Biochemist: The target is a thioredoxin family protein from Lactobacillaceae.

Target sequence: MNVINDKDIIVLGTGCPKCKKLSDNVQKVINDNNLKQSFTYLTDSVLMANLGIMSSPALIIHGNTVSTGKLLTSKEIVKLFQQNNIL

Starting minibinder: NRHYSEEERRRKFYENYGELMAASLAIRYIELRREGYSEREIMRELMRMIRQFFRNFLEDLRELQ

Modelled complex:
């Protein structure tokens, strides 16, 4: 099953500390901007492998991987959302 | 996740990381076989991936401390 198309925004990872923090930062940006887009945090290593992602966490927007291996700040997330038609 | 102890969270991280590495290597092997690469070329790529996975794992492990 290919869940990357079921949500607008996905944080995908191995459960590392950066993964949880990134998820929290994404949720905060969503809440602060009253966004209606769907979001989920998912730990699914086989999905990561199928997508060729070797570094956790990954941020996926509308089925496209836009960041890997990085704990994005709220400011960086806002910029990515703007670049990907969420903001 | 307030429902998980730190030990449980750490164990899940190890399990997920191991699965990521194993699945990634298996998928890459199959891809390269289908593309006609020699066993020597395939082993070189898999060893490169293993080294990168260990570097990533060690970095993430330090952050769990």
């Amino acid at each position: 099953m290919n869940v990357i198309n079921d949500k607008d925004i996905i944080v995908l990872g191995t459960g590392c500390p950066k993964c949880k923090k990134l998820s929290d930062n994404v949720q905060k940006v969503i809440n602060d901007n009253n966004l209606k887009q769907s979001f989920t945090y998912l730990t699914d290593s086989v999905l990561m492998a199928n997508l060729g992602i070797m570094s956790s966490p990954a941020l996926i927007i509308h089925g496209n991987t836009v960041s890997t291996g990085k704990l994005l700040t709220s400011k960086e997330i806002v910029k990515l959302f703007q670049q990907n038609n969420i903001l | 996740n307030r429902h998980y102890s730190e030990e449980e969270r750490r164990r899940k991280f190890y399990e997920n990381y191991g699965e990521l590495m194993a699945a990634s290597l298996a998928i890459r092997y199959i891809e390269l076989r289908r593309e006609g690469y020699s066993e020597r070329e395939i082993m070189r790529e898999l060893m490169r991936m293993i080294r990168q996975f260990f570097r990533n794992f060690l970095e993430d492990l330090r952050e769990l401390q």

Structural biologist: Nothing here is measured; the structures and the effects on binding are all computed predictions.

Biochemist: The first mutant combines L20W and E63D. Binder Leu20 rests against target Ser45, Met48 and Ala49, and binder Glu63 against target Lys18. What does the pair do to affinity?

Structural biologist: It leaves predicted affinity about the same, so the starting design remains the incumbent, our best so far. Trp20 reaches target Thr14, Met48, Ala49 and Ile53 through Ser56, hydrogen bonding to the Ile53 backbone, and binder Tyr17 also meets Thr14. The shorter Asp63 only grazes target Pro17 and Lys18. Gains and losses may cancel.

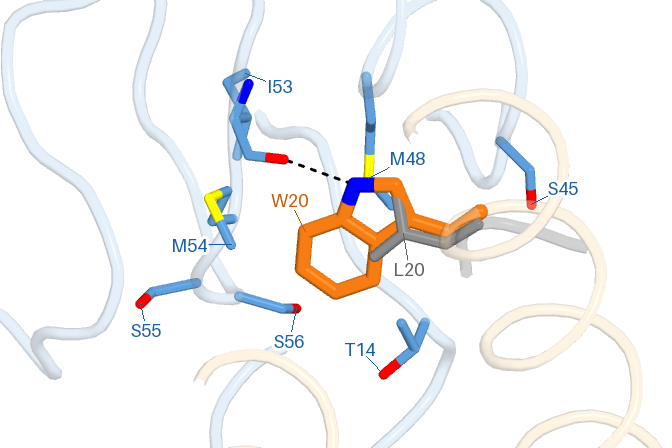
L20W, with the old side chain gray, the new one orange, and target residues including Thr14, Met48 and Ile53 blue. In every panel, a dashed line is a polar contact in that particular model; some don't hold up in repeat predictions, and the text doesn't count them.

Biochemist: Binder Glu19 lies against target Ser45 and Val46, and binder Leu64 against target Pro17. What do E19R and L64M mean for binding?

Structural biologist: Improvement, as predicted, and this mutant becomes the incumbent. Arg19 only brushes Ser45, Met64 stays on Pro17, and binder Asp60 loses its salt bridge to target Lys18. These contacts don't explain the gain, and neither mutation can take sole credit.

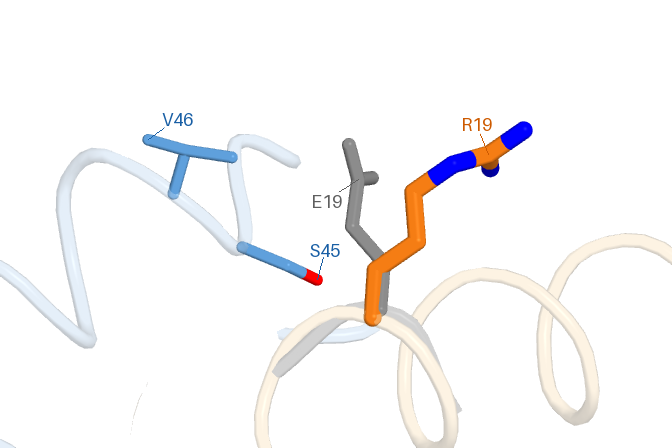
E19R beside target Ser45 and Val46.

Biochemist: Binder Phe53 sits on target Met54, and binder Asp60 on target Cys16. Will F53Y with D60F let the binder engage more strongly?

Structural biologist: No, far less strongly, by prediction. The mutant has no reliable placement, so its contacts can't be read. A hydroxyl beside the greasy methionine or a bulky ring near Cys16 could be responsible.

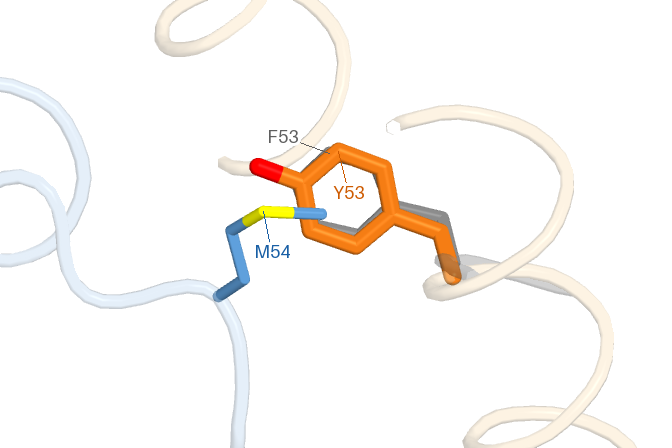
F53Y laid onto the incumbent's pose, near target Met54.

Biochemist: Binder Asn56 hydrogen bonds to the target's Met54 backbone and Ser55. Binder Glu63 now touches target Pro17 and forms a salt bridge with Lys18. Would a mutant with N56S and E63D bind any differently from the incumbent?

Structural biologist: Yes, it is expected to bind more weakly. Ser56 hardly reaches Ser55, and Asp63 only skims Pro17 and Lys18. Both side chains are probably too short to keep the polar bonds.

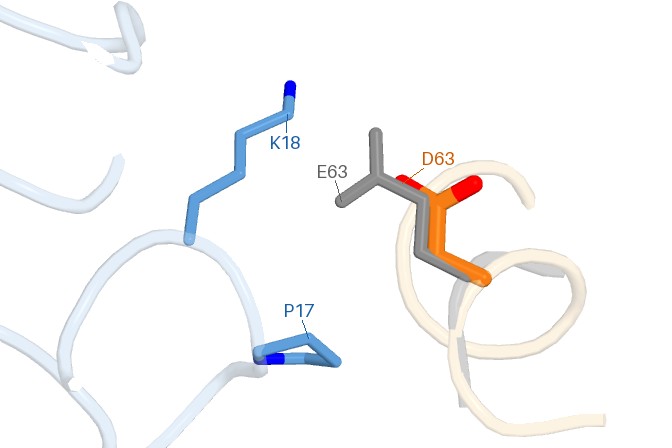
E63D with target Pro17 and Lys18.

Biochemist: Met49 and Phe53, on the binder's second helix, both press against target Met54. What do M49W and F53M do to affinity?

Structural biologist: They sharply reduce predicted affinity, and no dependable binding arrangement emerges. Both positions stay hydrophobic, which suggests that shape around Met54 matters as well as greasiness.

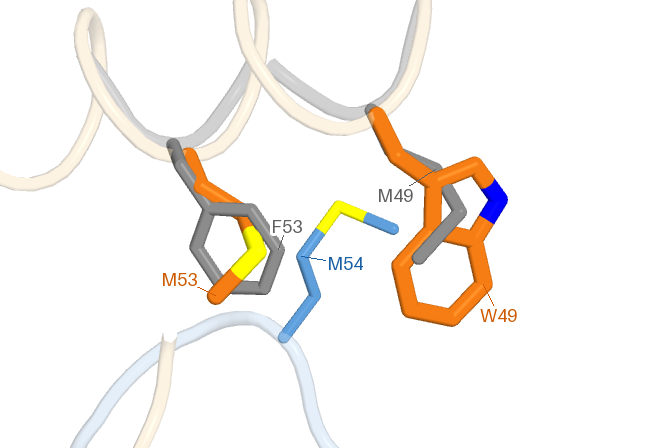
M49W and F53M around target Met54.

Biochemist: Leu20, on the binder's first helix, contacts target Met48 and Ala49. What is your verdict on L20V?

Structural biologist: Decline, and a large one in the predictions, with no trustworthy pose. Valine is shorter and less comfortable in a helix. Since tryptophan is tolerated in the earlier pair, this position probably needs enough reach to cover the target's hydrophobic patch.

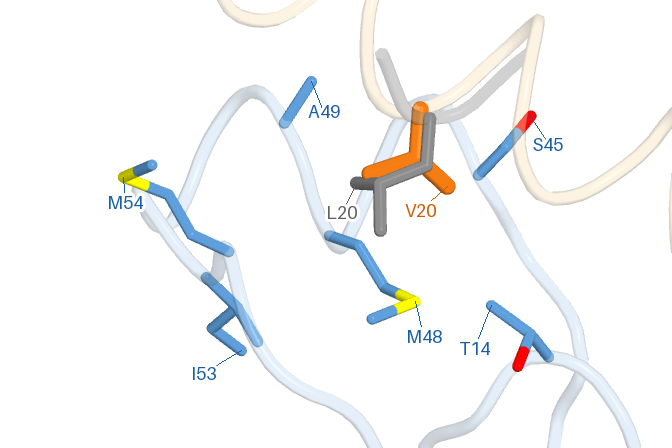
L20V among target residues including Met48, Ala49 and Met54.

Biochemist: Binder Ile27 leans on target Ala49 and Asn50, and binder Asp60 on target Cys16. Will I27P and D60E tighten the interaction?

Structural biologist: No, modelled binding is far weaker. Pro27 has no lasting target contact, while Glu60 keeps Cys16. Binder Leu20 and Ala23 pick up target Ser45 and Val46, respectively. Proline may distort the first helix as well as removing a contact, though its effect isn't isolated.

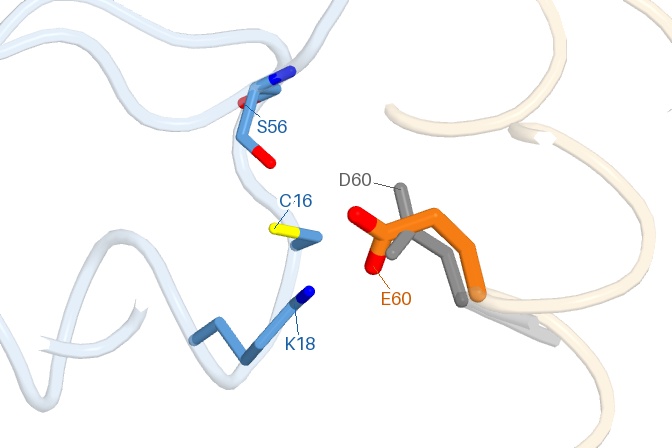
D60E with target Cys16, Lys18 and Ser56.

Biochemist: Binder Arg48 just grazes target Met54, while binder Asn56 hydrogen bonds to that residue's backbone and to target Ser55. Would R48Y with N56Y change binding?

Structural biologist: Yes, it is predicted to weaken. Tyr48 finds no steady partner, and Tyr56 lies against Met54 and Ser55 without the hydrogen bonds. Binder Asp60 regains its salt bridge to target Lys18, but that and the ring's packing apparently fail to compensate.

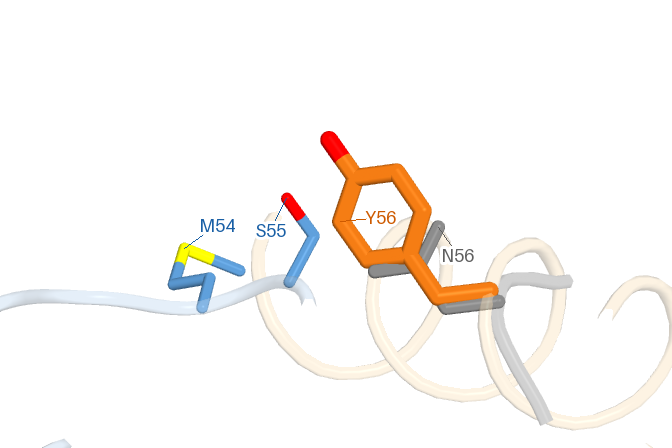
N56Y beside target Met54 and Ser55.

Biochemist: Binder Tyr17 lightly touches target Thr14, Ser45 and Met54, and binder Ile27 covers target Ala49 and Asn50. How do Y17H and I27S affect affinity?

Structural biologist: Computed affinity falls steeply, and the binder's placement becomes uncertain. Both mutations remove nonpolar bulk from the first helix, which might undermine the interface or the binder's own packing.

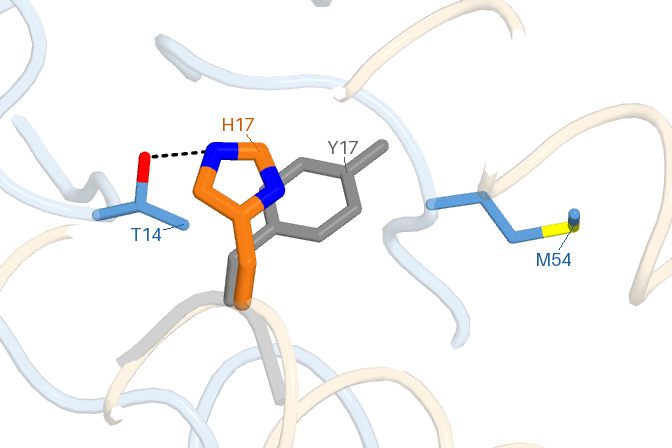
Y17H with target Thr14 and Met54.

Biochemist: Binder Asn16 nestles against target Thr14 and hydrogen bonds to its backbone, while also making a backbone hydrogen bond with target Ser45. A verdict on the effect of N16Q?

Structural biologist: Decline, in predicted binding. Gln16 still touches Thr14, but the hydrogen bonds vanish and the pose shifts, taking binder Phe13 off target Cys16 and binder Met64 off target Pro17. The extra methylene probably puts the amide out of register.

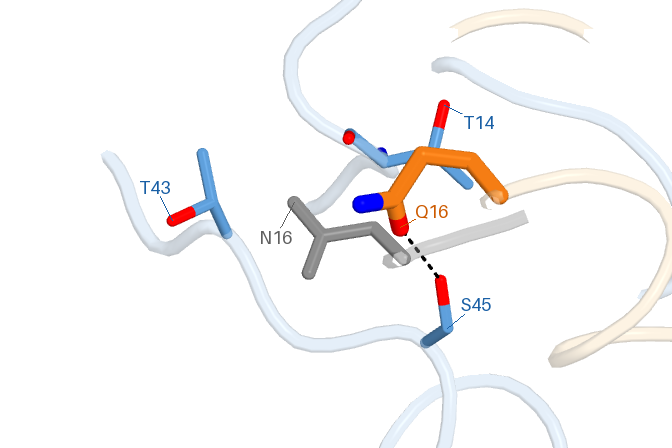
N16Q with target Thr14, Thr43 and Ser45.

Biochemist: Binder Ser24 scarcely meets target Ala49, and binder Met49 rests on target Met54. Will S24M and M49V give a stronger grip?

Structural biologist: No, a much weaker one is predicted, without a settled pose. Methionine may crowd position 24, or valine may fall short of Met54; this mutant can't separate the two.

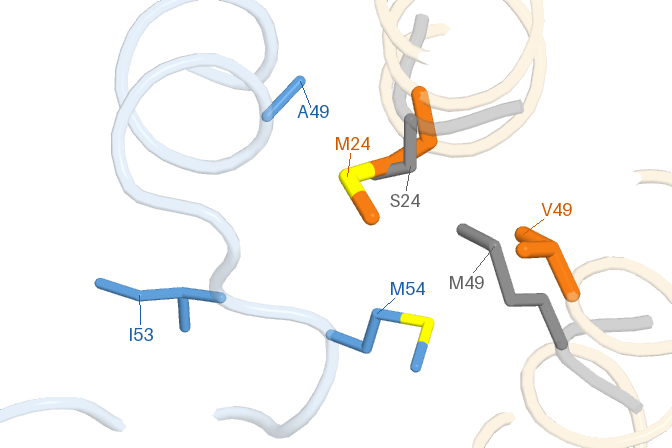
S24M and M49V with target Ala49, Ile53 and Met54.

Biochemist: Binder Lys12 and Ser24 make only glancing contact with target Thr14 and Ala49, respectively. Would the K12I and S24D mutant bind any differently?

Structural biologist: Yes, far more weakly in the prediction, which can't place it reliably. Both mutants that change Ser24 fare badly, so that spot may suit a small, uncharged residue, but each carries a second mutation.

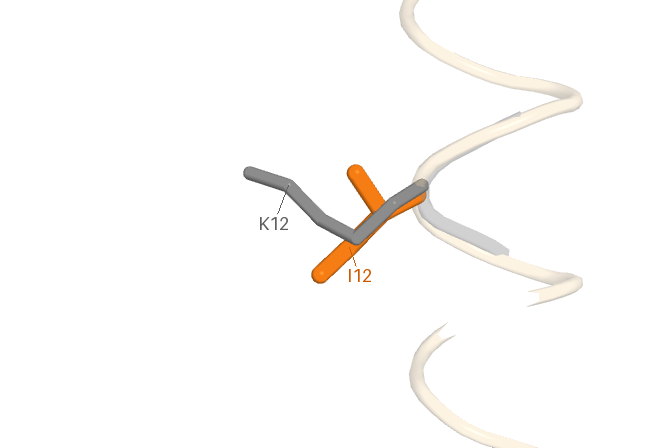
K12I laid onto the incumbent's pose, with no target residue close enough to draw.

Biochemist: Binder Ile27 contacts target Ala49 and Asn50, and binder Phe53 contacts target Met54. What happens to affinity when I27S and F53Y come together?

Structural biologist: It is predicted to drop a long way, and no convincing complex forms. Each mutation puts a hydroxyl at a nonpolar contact, where shedding water is likely costly. Neither appears alone, so the blame stays unassigned.

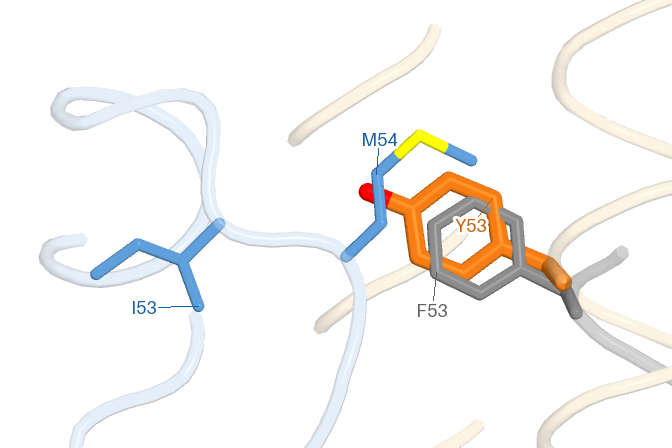
F53Y near target Ile53 and Met54.

Biochemist: Binder Phe13 lies across target Thr14 and Cys16. How would you sum up F13Y?

Structural biologist: Improvement, in computed binding, so Tyr13 joins the incumbent. It touches the same residues with no new hydrogen bond evident, leaving the gain unexplained. Perhaps the hydroxyl suits a partly exposed site on this target loop.

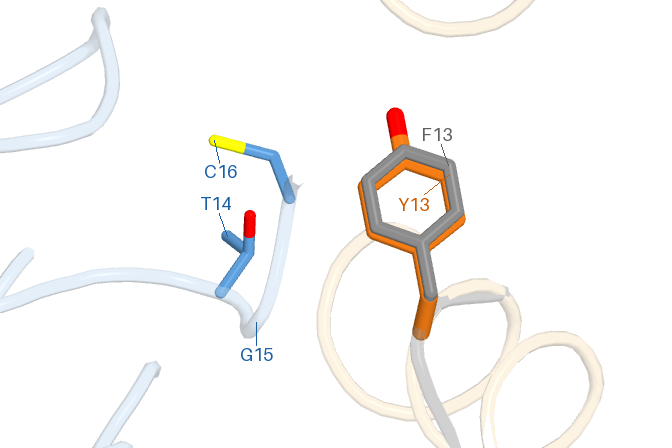
F13Y against target Thr14, Gly15 and Cys16.

Biochemist: Binder Ile30 has no persistent contact with the target. Will I30G make the binder engage more strongly?

Structural biologist: No, about as strongly, by prediction, and the incumbent keeps Ile30. Gly30 also stays clear of the target, which is probably why losing the side chain matters little.

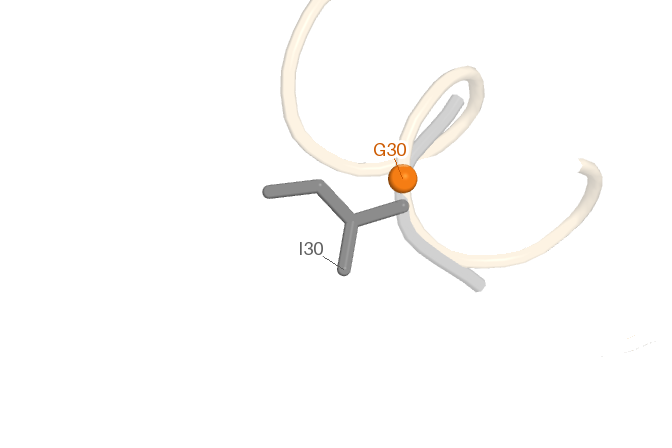
I30G, with no target residue near enough to show.

Biochemist: Binder Asn56 still hydrogen bonds to the target's Met54 backbone and Ser55. Would N56E alone make a difference?

Structural biologist: Yes, weaker binding is expected. Glu56 touches Ser55 but loses the hydrogen bonds. Glutamate is longer and, when charged, cannot donate one. Together with the serine and tyrosine mutants, this suggests that the site wants asparagine's length and amide.

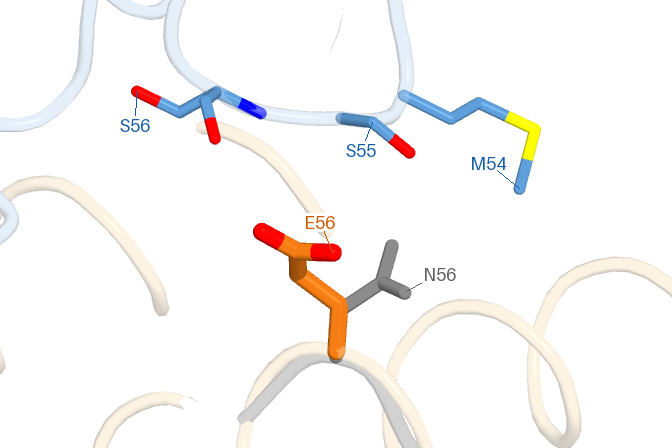
N56E with target Met54, Ser55 and Ser56.

Biochemist: Binder Tyr13 covers target Thr14 and Cys16. What does Y13I do to affinity?

Structural biologist: It reduces modelled affinity. Ile13 contacts target Gly15 and Cys16, while binder Tyr17 settles on Thr14 and binder Asp60 on Cys16. A flat aromatic ring seems to fit this loop better than a branched side chain.

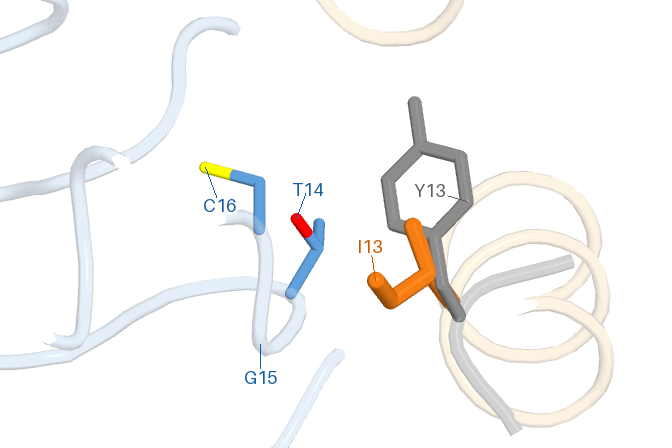
Y13I beside target Thr14, Gly15 and Cys16.

Biochemist: Binder Ala23 only brushes target Ala49. What is the binding consequence of A23W?

Structural biologist: None, essentially, in the prediction, so the incumbent stands. Trp23 rests on target Val46. There seems to be room for the ring, but added contact need not bring a benefit.

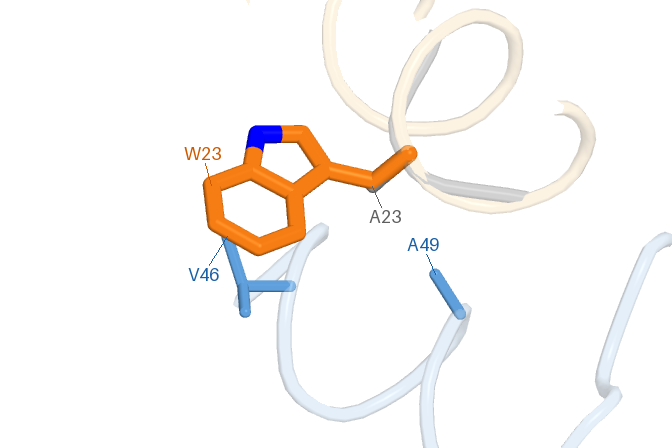
A23W with target Val46 and Ala49.

Biochemist: Binder Arg9 has no stable target contact, and binder Arg19 now lies against target Ser45 and Val46. Will R9E and R19I strengthen binding?

Structural biologist: Yes, predicted binding is stronger, and both enter the incumbent. Glu9 forms a salt bridge with target Lys20, and Ile19 sits against Ser45. Reversing the charge near a lysine plausibly helps, though either mutation could contribute.

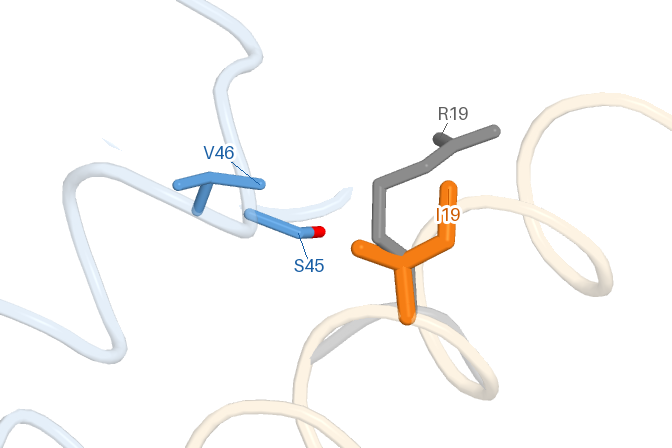
R19I with target Ser45 and Val46.

Biochemist: Which design comes out best overall?

Structural biologist: That one, carrying R9E, F13Y, E19I and L64M relative to the start. It is predicted to bind far better than the starting design, with a confidently modelled interface.

Final sequence: NRHYSEEEERRKYYENYGILMAASLAIRYIELRREGYSEREIMRELMRMIRQFFRNFLEDLREMQ

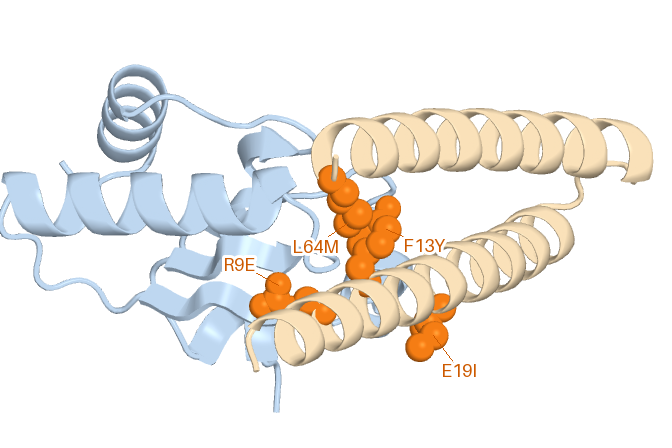
The whole final complex, with the target pale blue, the binder pale orange, and side chains that differ from the start as orange spheres.

Biochemist: So what does this target want from a binder?

Structural biologist: On the binder's first helix, the predictions favor an aromatic ring at 13, preferably tyrosine, over target Thr14 and Cys16, and asparagine at 16 to bond with the Thr14 backbone. Binder Leu20 and Ile27 supply hydrophobic cover for the target helix around Met48, Ala49 and Asn50, with binder Ile19 against target Ser45.

On the second helix, they favor keeping Met49, Gln52 and Phe53 around target Met54, and Asn56 bonded to that loop. Binder Met64 meets target Pro17. Acidic side chains complement the target's lysines, with binder Glu9 at Lys20 and binder Glu59 and Glu63 at Lys18, although no mutant isolates those salt bridges.

The clearest things to avoid are replacing either of those asparagines, shortening Leu20 and removing the ring at 13. Paired mutations also argue, less directly, against proline or serine at 27, bulk or charge at 24, and reshaping the side chains around target Met54.